# Mutating an antibody Fv against Rhizobium plastocyanin

The target is plastocyanin from Rhizobium: MMAMALLPSLCLAAGLSLTATAASAATIEVTMEKLGFNPAVVTAHPGDTIVWRNKDMIDHTATSKGNFDVVISAGKSGSTVVKVDGAVDYICRYHPNMKGRIEVGR

The starting Fv, with its heavy (H:) and light (L:) chains each numbered sequentially: VH: EVQLVESGAEVKKPGSSVKVSCKASGYTFNDDDMHWVRQAPGQGLEWMGGINPDFDLEYYAQKFQGRVTITADESTSTAYMELSSLRSEDTAVYYCARDETDEGNPLDVWGQGTTVTVSS VL: QSALTQPASVSGSLGQSVTISCTGTSSDVGKLLYISWYQQHPGKAPNLMIYETKKPPGVSNRFSGSKSGNTASLTISGLQAEDEADYYCSSPGSYRPFVFGGGTKLTVL

The two are predicted to dock like this:
């Protein structure tokens, strides 16, 4: 008769996996090319960062009056930290037919 | 039919201000930007500035920064351009023009022009 | 001085073709993105004739636009007397939505 000793270490792995998924801030890329924001609409959460990447050969801005105004030189990048608010419409103030939208969810 | 109708001709003295109106019809006023372009006698076209009425955001050519104020009144579908501290070289025809957003047709409709004469 | 250079004048005979050039001359206008062309008769407002290669409703097929590198061209074929006018090109600049060329006076002979 062979006695099998079972290792009792099984029940601890069911521990709470309290990997607090503290809302890890995301980075969302928006490119500026051909006088447009791409994607034109993005979804974000408060604390996320929008990275504005200018692929055009002229300067652009990402501007929401009273909210943010970021100048992005030709071929360069800039960034905006998303705040707690609803939908955010923005434009390039140098080329105002360039329009975009950030849908900020909770 | 989209139309832009500007206010009548003006004669002004140096150092004064002028305010030109541009009444839009035939489209939803807040959908498109409105721009101001002037033309001195015998000269070319010069962009002065514009407004995005939906965002209530105005922007100006650097040459005119501090002297020009562009506004819009959605309730009357009217844009305004005010130029202060007038000089003789501000004598020109002042046009409003629509920058159409959805199809991207730049300055596709123009006002008839407002002649502003600055003389002592 | 304009960042867009146009010839001061061009001429052509009735029924012939003429080409008006528009050349970017500074970093302000970049690669001449989204070129537009305007026709202006004396005492009248400008009219949009071409946006890139697209024509607004009512613009004759005799007008066409093209570009290569830093130069855009407006070509008018089958010249008619009413084509005699001033022609302006425009491009977005780095800090403004419209930079105008100096204009070209077309004379129909």

The structures here are computed, so read every effect on binding as a prediction rather than a measurement.

Trial 1. L:Y95→K, in CDR-L3, is predicted to boost binding. The tyrosine hydrogen-bonds to target D59 and packs against both D59 and Y94 (residues without a prefix belong to the target). The lysine keeps only the contact with Y94, so the contacts alone do not explain the gain, though a positive charge may suit the neighborhood of acidic D59. This design becomes the template, the best so far and the basis for the next mutation.

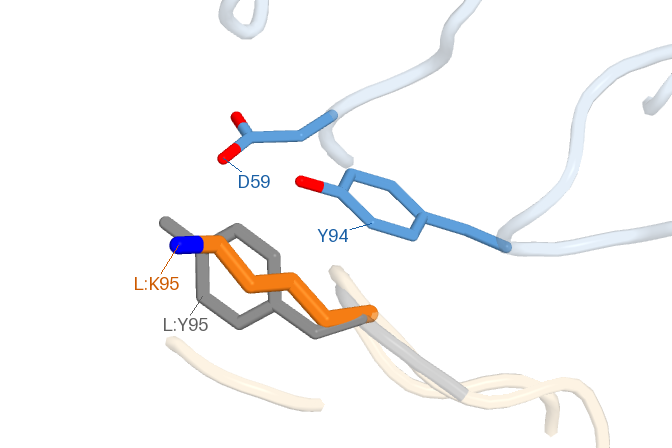
L:Y95→K beside target D59 and Y94, with the old side chain in gray, the new one in orange and target residues in blue. In every panel, a dashed line is a polar contact in that particular model; the text goes by what most predictions agree on, which may be fewer bonds.

Trial 2. H:D99→E, in CDR-H3, leaves predicted binding about the same. Glutamate carries the same negative charge on a longer side chain, and it rests against N97 just as aspartate does. The extra reach finds no new partner, and a hydrogen bond from the H:D56 backbone to K65 is lost. The template keeps its aspartate.

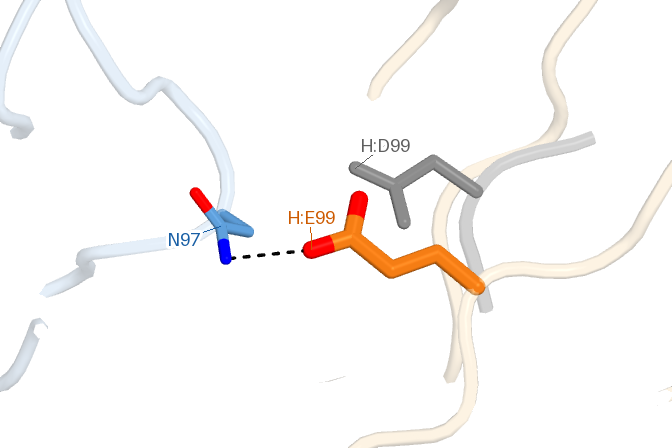
H:D99→E next to target N97.

Trial 3. L:S94→N, in CDR-L3, is predicted to boost binding greatly. Serine only packs against I58, whereas asparagine keeps that contact and adds a hydrogen bond to the backbone of D59. Nearby, L:L33 now meets K34 and L:K95 reaches D59, while H:T101 loses its hydrogen bond to N97. The longer amide side chain may help seat the light chain against this target loop. The mutation joins the template.

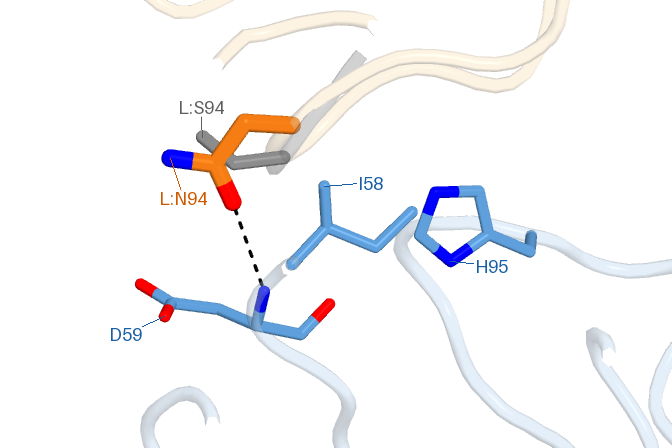
L:S94→N with target I58, D59 and H95.

Trial 4. With L:P92→L in CDR-L3, predicted binding hardly moves. Proline touches L35, and the larger leucine touches H95 as well. The heavy chain gains contacts, including a salt bridge from H:D33 to K99, but L:Y34 and L:N94 lose their hydrogen bonds to the target backbone and L:L33 leaves K34. These gains and losses may cancel. The template is unchanged.

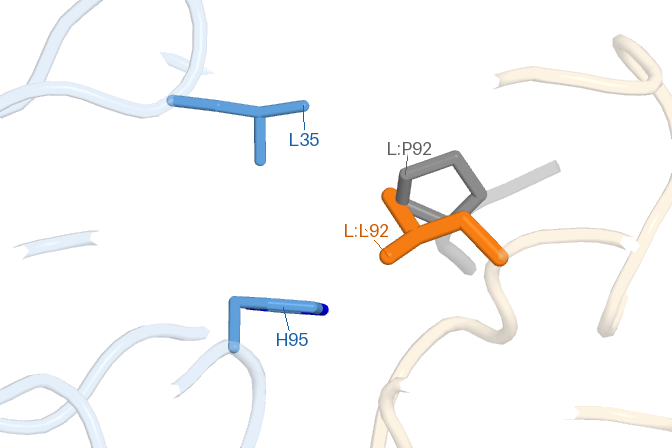
L:P92→L beside target L35 and H95.

Trial 5. L:K95→R, in CDR-L3, brings a predicted boost in binding. Like lysine, arginine lies against D59 and Y94, but it also forms a salt bridge with D59 and a hydrogen bond to Y94. Both side chains are positive, so the likely difference is geometry: arginine's flat guanidinium group can donate hydrogen bonds in several directions at once. The template now carries L:N94 and L:R95.

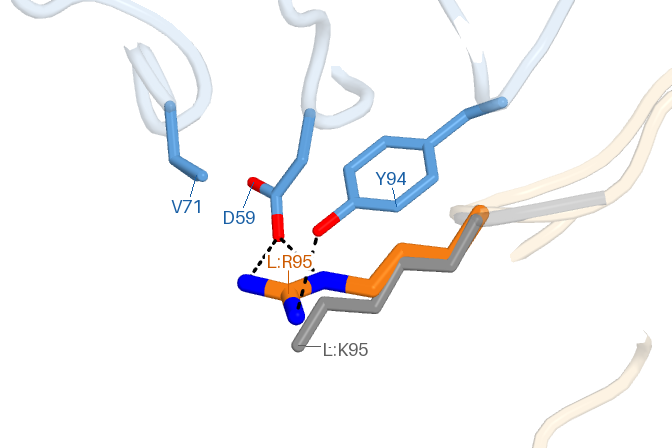
L:K95→R among target D59, V71 and Y94.

Trial 6. L:N94→S restores the starting residue at this CDR-L3 position and is predicted to diminish binding. Serine keeps the contact with I58 and the hydrogen bond to the D59 backbone, and it even adds hydrogen bonding to D59, while L:L33 slips off K34. The local contacts do not explain the decline, but it agrees with trial 3 in favoring asparagine, which stays. Extra hydrogen bonds in a model need not make a better design.

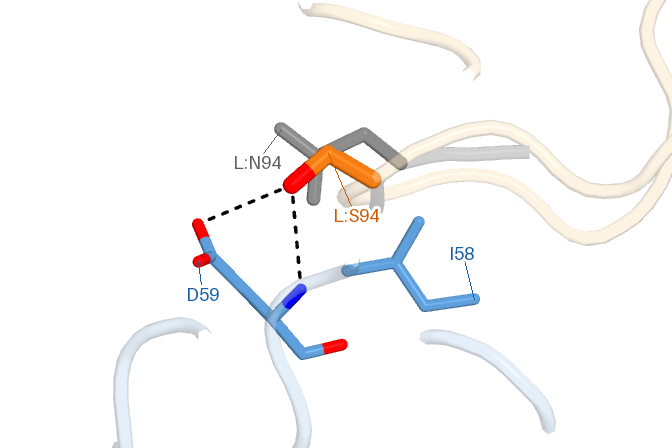
L:N94→S next to target I58 and D59.

Trial 7. H:E103→L, in CDR-H3, has no clear effect on predicted binding. Neither glutamate nor leucine makes a lasting contact with the target, which probably explains why trading a charge for a hydrophobic group matters so little. The mutation is not kept.

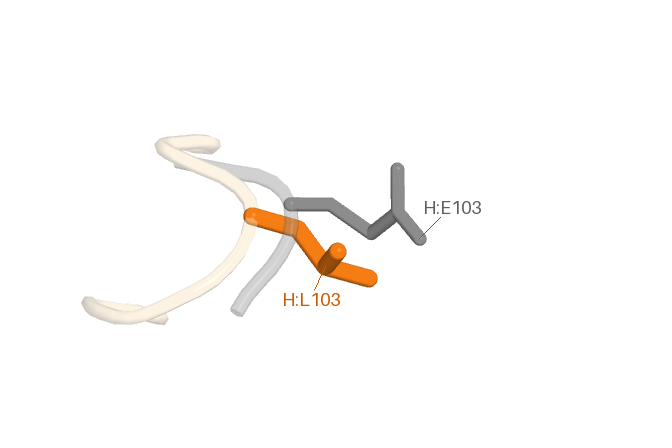
H:E103→L, with no target residue near enough to be drawn.

Trial 8. Together, H:D99→H in CDR-H3, L:L33→E in CDR-L1 and L:R95→Y in CDR-L3 are predicted to diminish binding sharply. Histidine touches N97 without aspartate's hydrogen bond. Glutamate gives up leucine's packing against K34 and L35 and lies by M57 instead. Tyrosine still touches Y94 but loses arginine's salt bridge and hydrogen bond. New heavy-chain bonds to N97 and K99 apparently cannot compensate. The blame cannot be assigned to any one mutation, and none is kept.

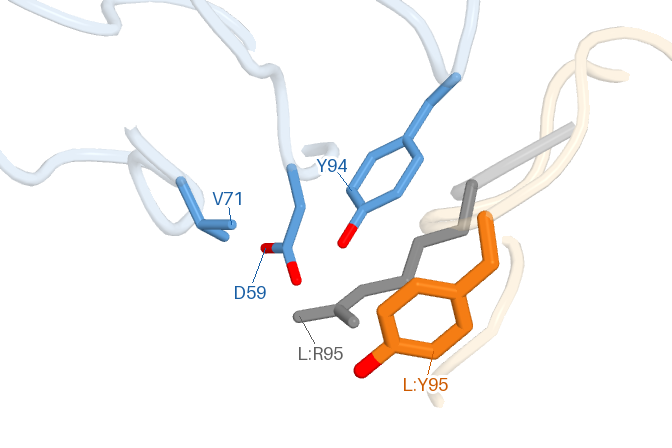
L:R95→Y with target D59, V71 and Y94.

Trial 9. Combining H:L57→I in CDR-H2 with H:D99→G and L:N94→D diminishes predicted binding. Isoleucine touches I91 as leucine does, but glycine has no side chain and loses the hydrogen bond to N97. L:D94 keeps asparagine's contacts while placing a negative charge close to D59. Charge repulsion and the missing bond are both plausible causes, and this trial cannot separate them. The template stands.

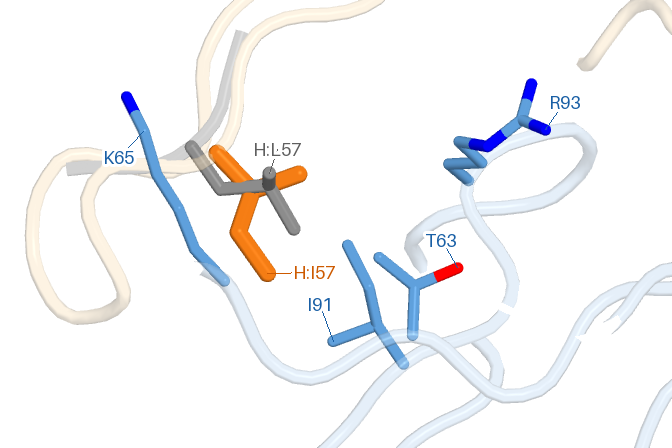
H:L57→I among target T63, K65, I91 and R93.

Trial 10. H:F55→L in CDR-H2, H:D99→G and L:N94→S are, as a set, predicted to diminish binding. Phenylalanine rests on D89 and I91, which the smaller leucine only grazes. Glycine again lets go of N97, although other CDR-H3 residues pick up contacts there, and serine bonds to D59 as in trial 6. Since the serine mutation is unfavorable alone, the result says little about the other two. All are set aside.

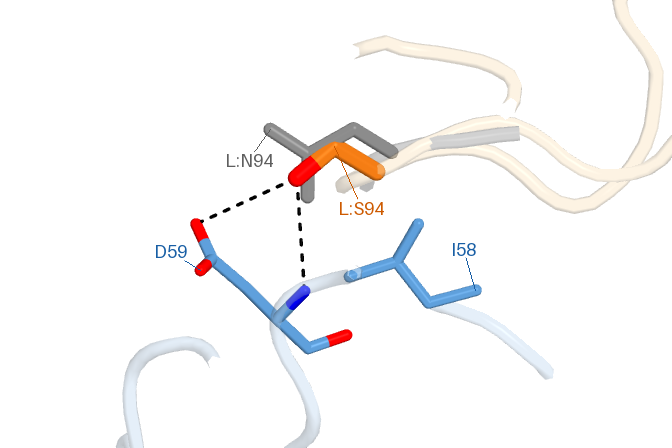
L:N94→S beside target I58 and D59.

Trial 11. On its own, H:L57→I is predicted to leave binding about level. Isoleucine, a similarly hydrophobic isomer of leucine, preserves the packing against I91 and adds a contact with K65. This suggests that the decline in trial 9 owes more to its other mutations. The template retains leucine.

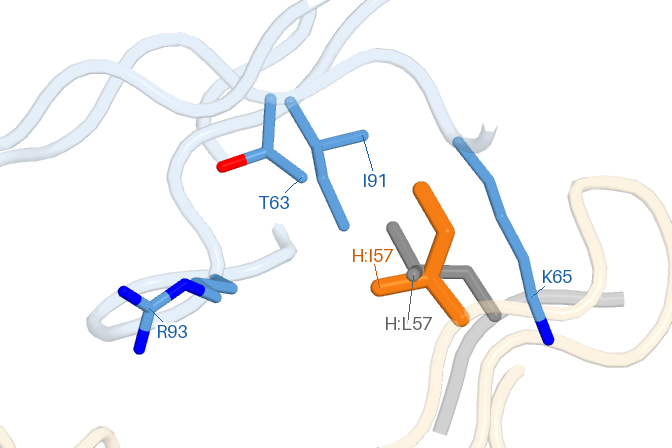
H:L57→I with target T63, K65, I91 and R93.

Trial 12. When H:L57→I accompanies L:N94→S and L:R95→K, binding is predicted to diminish greatly. Isoleucine holds I91 and reaches T63, but serine now only brushes the target, and lysine keeps just the packing against Y94. L:L33 and L:P92 also lose their contacts with K34 and L35, respectively. Trials 5, 6 and 11 point to the CDR-L3 pair as the likely cause, perhaps through a loosening of the whole loop. The template stays as it is.

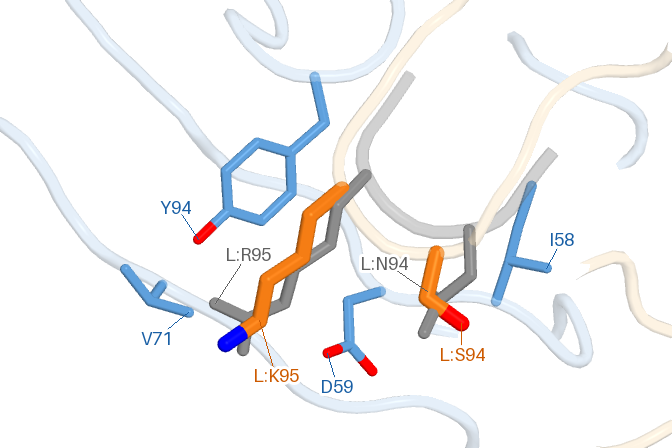
L:R95→K and L:N94→S with target I58, D59, V71 and Y94.

Trial 13. L:P97→N, in CDR-L3, is predicted to diminish binding severely. The binder's proline packs against target P96, whereas asparagine only skims Y94, H95 and P96. Farther away, L:N94 loses I58 and L:L33 shifts from K34 to M57. Proline offers a compact nonpolar surface and restricts the backbone, so replacing it may cost both a direct contact and the loop's shape. The template keeps proline.

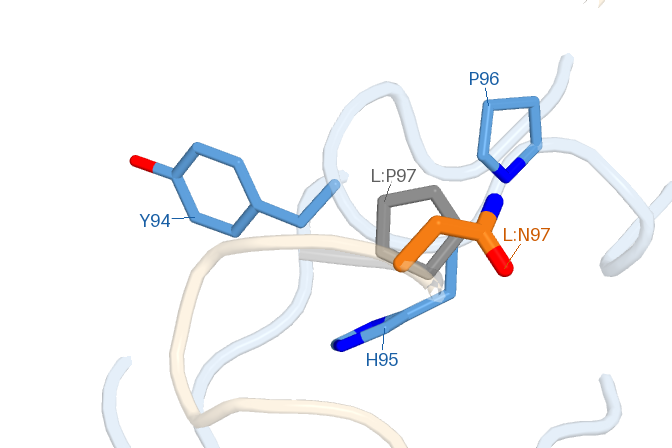
L:P97→N near target Y94, H95 and P96.

Trial 14. After L:Y34→W in CDR-L1, predicted binding is essentially unchanged. Tryptophan preserves tyrosine's packing against L35 but lacks its hydrogen bond to the backbone of target K34. That bond seems dispensable, at least when a larger aromatic ring covers L35. The mutation is not carried forward.

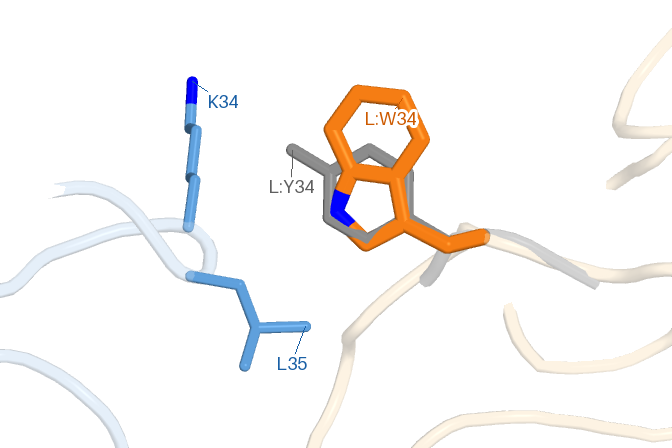
L:Y34→W beside target K34 and L35.

Trial 15. H:E58→Q, in CDR-H2, makes little difference to predicted binding. Glutamate has no stable target contact in this template, and its neutral counterpart only grazes K65. The charge appears to contribute little in this setting, and the template keeps glutamate.

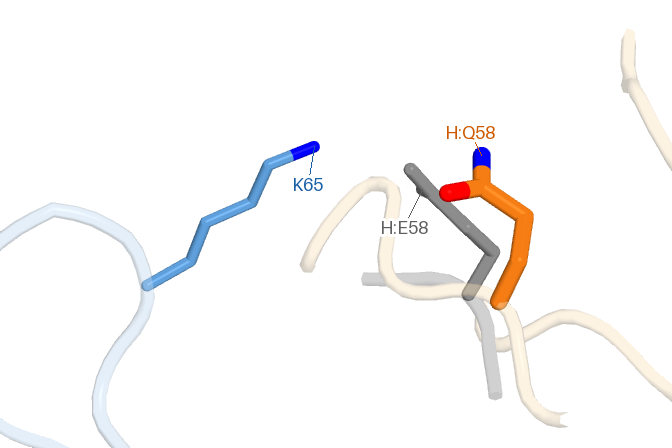
H:E58→Q near target K65.

Trial 16. L:R95→F, in CDR-L3, greatly diminishes predicted binding. Phenylalanine still lies against Y94, but its nonpolar ring can supply neither the salt bridge with D59 nor the hydrogen bond to Y94. CDR-L1 contacts also change, with L:L33 moving from K34 to M57 and L:Y34 bonding to target D56. This single mutation supports the inference that arginine's polar head matters more than bulk here. Arginine remains.

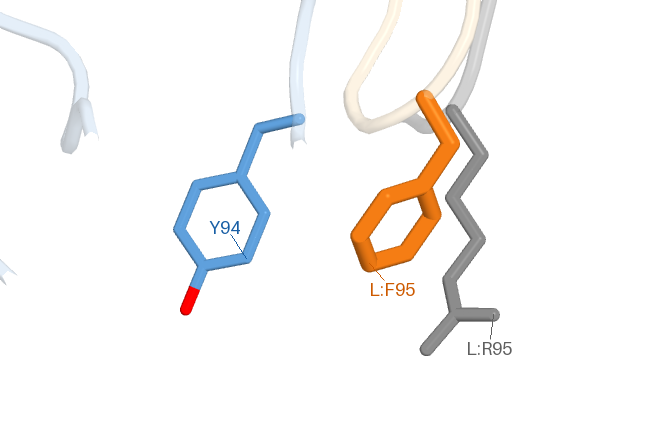
L:R95→F beside target Y94, with the old binder laid onto the new pose.

Trial 17. H:N52→H, in CDR-H2, is predicted neither to boost nor to diminish binding appreciably. Asparagine scarcely reaches K99, while histidine hydrogen-bonds to it. A bond to a flexible lysine may gain little over the bonds both groups can make with water. The template is unchanged.

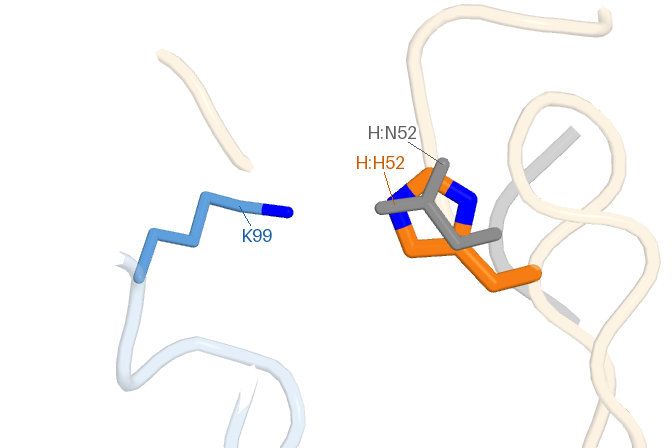
H:N52→H next to target K99.

Trial 18. H:F55→I in CDR-H2, H:E100→S in CDR-H3 and L:R96→E in CDR-L3 are together predicted to boost binding. Isoleucine gives up phenylalanine's packing against D89 and I91 and only grazes I91. Neither H:E100 nor H:S100 holds the target steadily, and L:E96 skims Y94 and H95 much as L:R96 does. The gains lie elsewhere: H:T101 packs against and hydrogen-bonds to N97, and H:D102 forms a salt bridge with K99, although L:L33 loses K34 and L:N94 loses I58. The benefit may come indirectly from a resettling of CDR-H3, and no single mutation can be credited. All three enter the template.

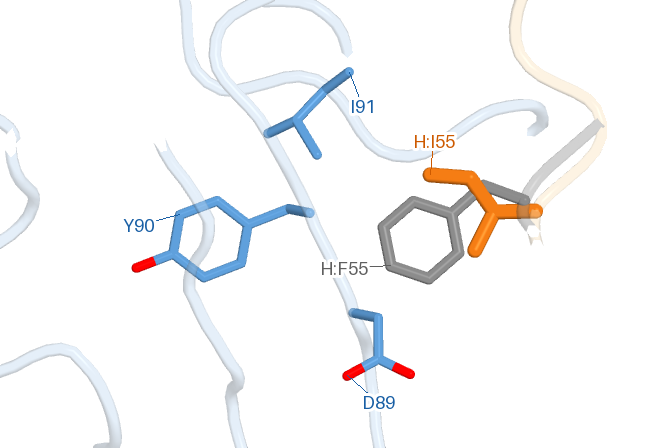
H:F55→I with target D89, Y90 and I91.

The design from trial 18 is the best overall. It carries H:F55→I, H:E100→S, L:S94→N, L:Y95→R and L:R96→E, which together are predicted to boost binding greatly over the start, and its interface is modeled with confidence.

The final sequence: VH: EVQLVESGAEVKKPGSSVKVSCKASGYTFNDDDMHWVRQAPGQGLEWMGGINPDIDLEYYAQKFQGRVTITADESTSTAYMELSSLRSEDTAVYYCARDSTDEGNPLDVWGQGTTVTVSS VL: QSALTQPASVSGSLGQSVTISCTGTSSDVGKLLYISWYQQHPGKAPNLMIYETKKPPGVSNRFSGSKSGNTASLTISGLQAEDEADYYCSSPGNREPFVFGGGTKLTVL

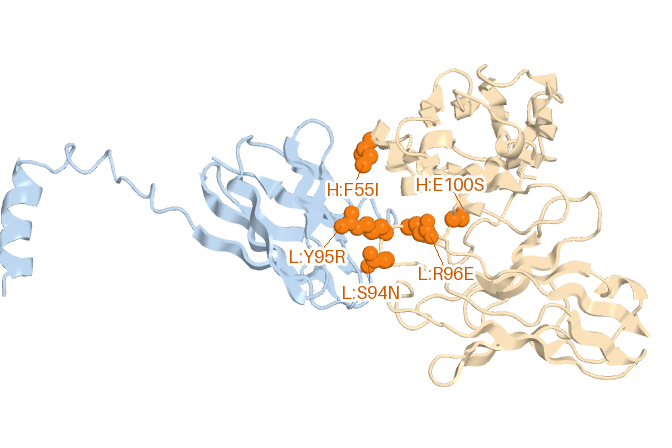
The whole final complex, with the target in pale blue, the binder in pale orange and the side chains that differ from the start as orange spheres.

Against this target, the predictions most clearly favor a CDR-L3 fitted to D59, Y94 and P96. They favor arginine at L:95, where it pairs with D59 and hydrogen-bonds to Y94; asparagine at L:94, a neutral amide that bonds to the D59 backbone; and proline at L:97, against P96. Beside them, L:L33, L:Y34 and L:P92 cover hydrophobic L35, with tryptophan tolerated at L:34 and leucine at L:92.

On the heavy chain, the favored design places a branched hydrophobic residue at H:57 against I91 and offers N97 hydrogen bonds from H:D99 and H:T101. Acidic side chains meet the target's lysines, H:D56 and H:E58 at K65 and H:D102 at K99, though no trial establishes the worth of these salt bridges individually.

The predictions disfavor lysine, phenylalanine or tyrosine in place of L:R95, serine at L:94 and asparagine at L:97. Aspartate at L:94, close to the like charge of D59, is also suspect, although it appears only in combination. Mutations that merely add an isolated contact, or alter a residue out of the target's reach, bring little predicted benefit on their own.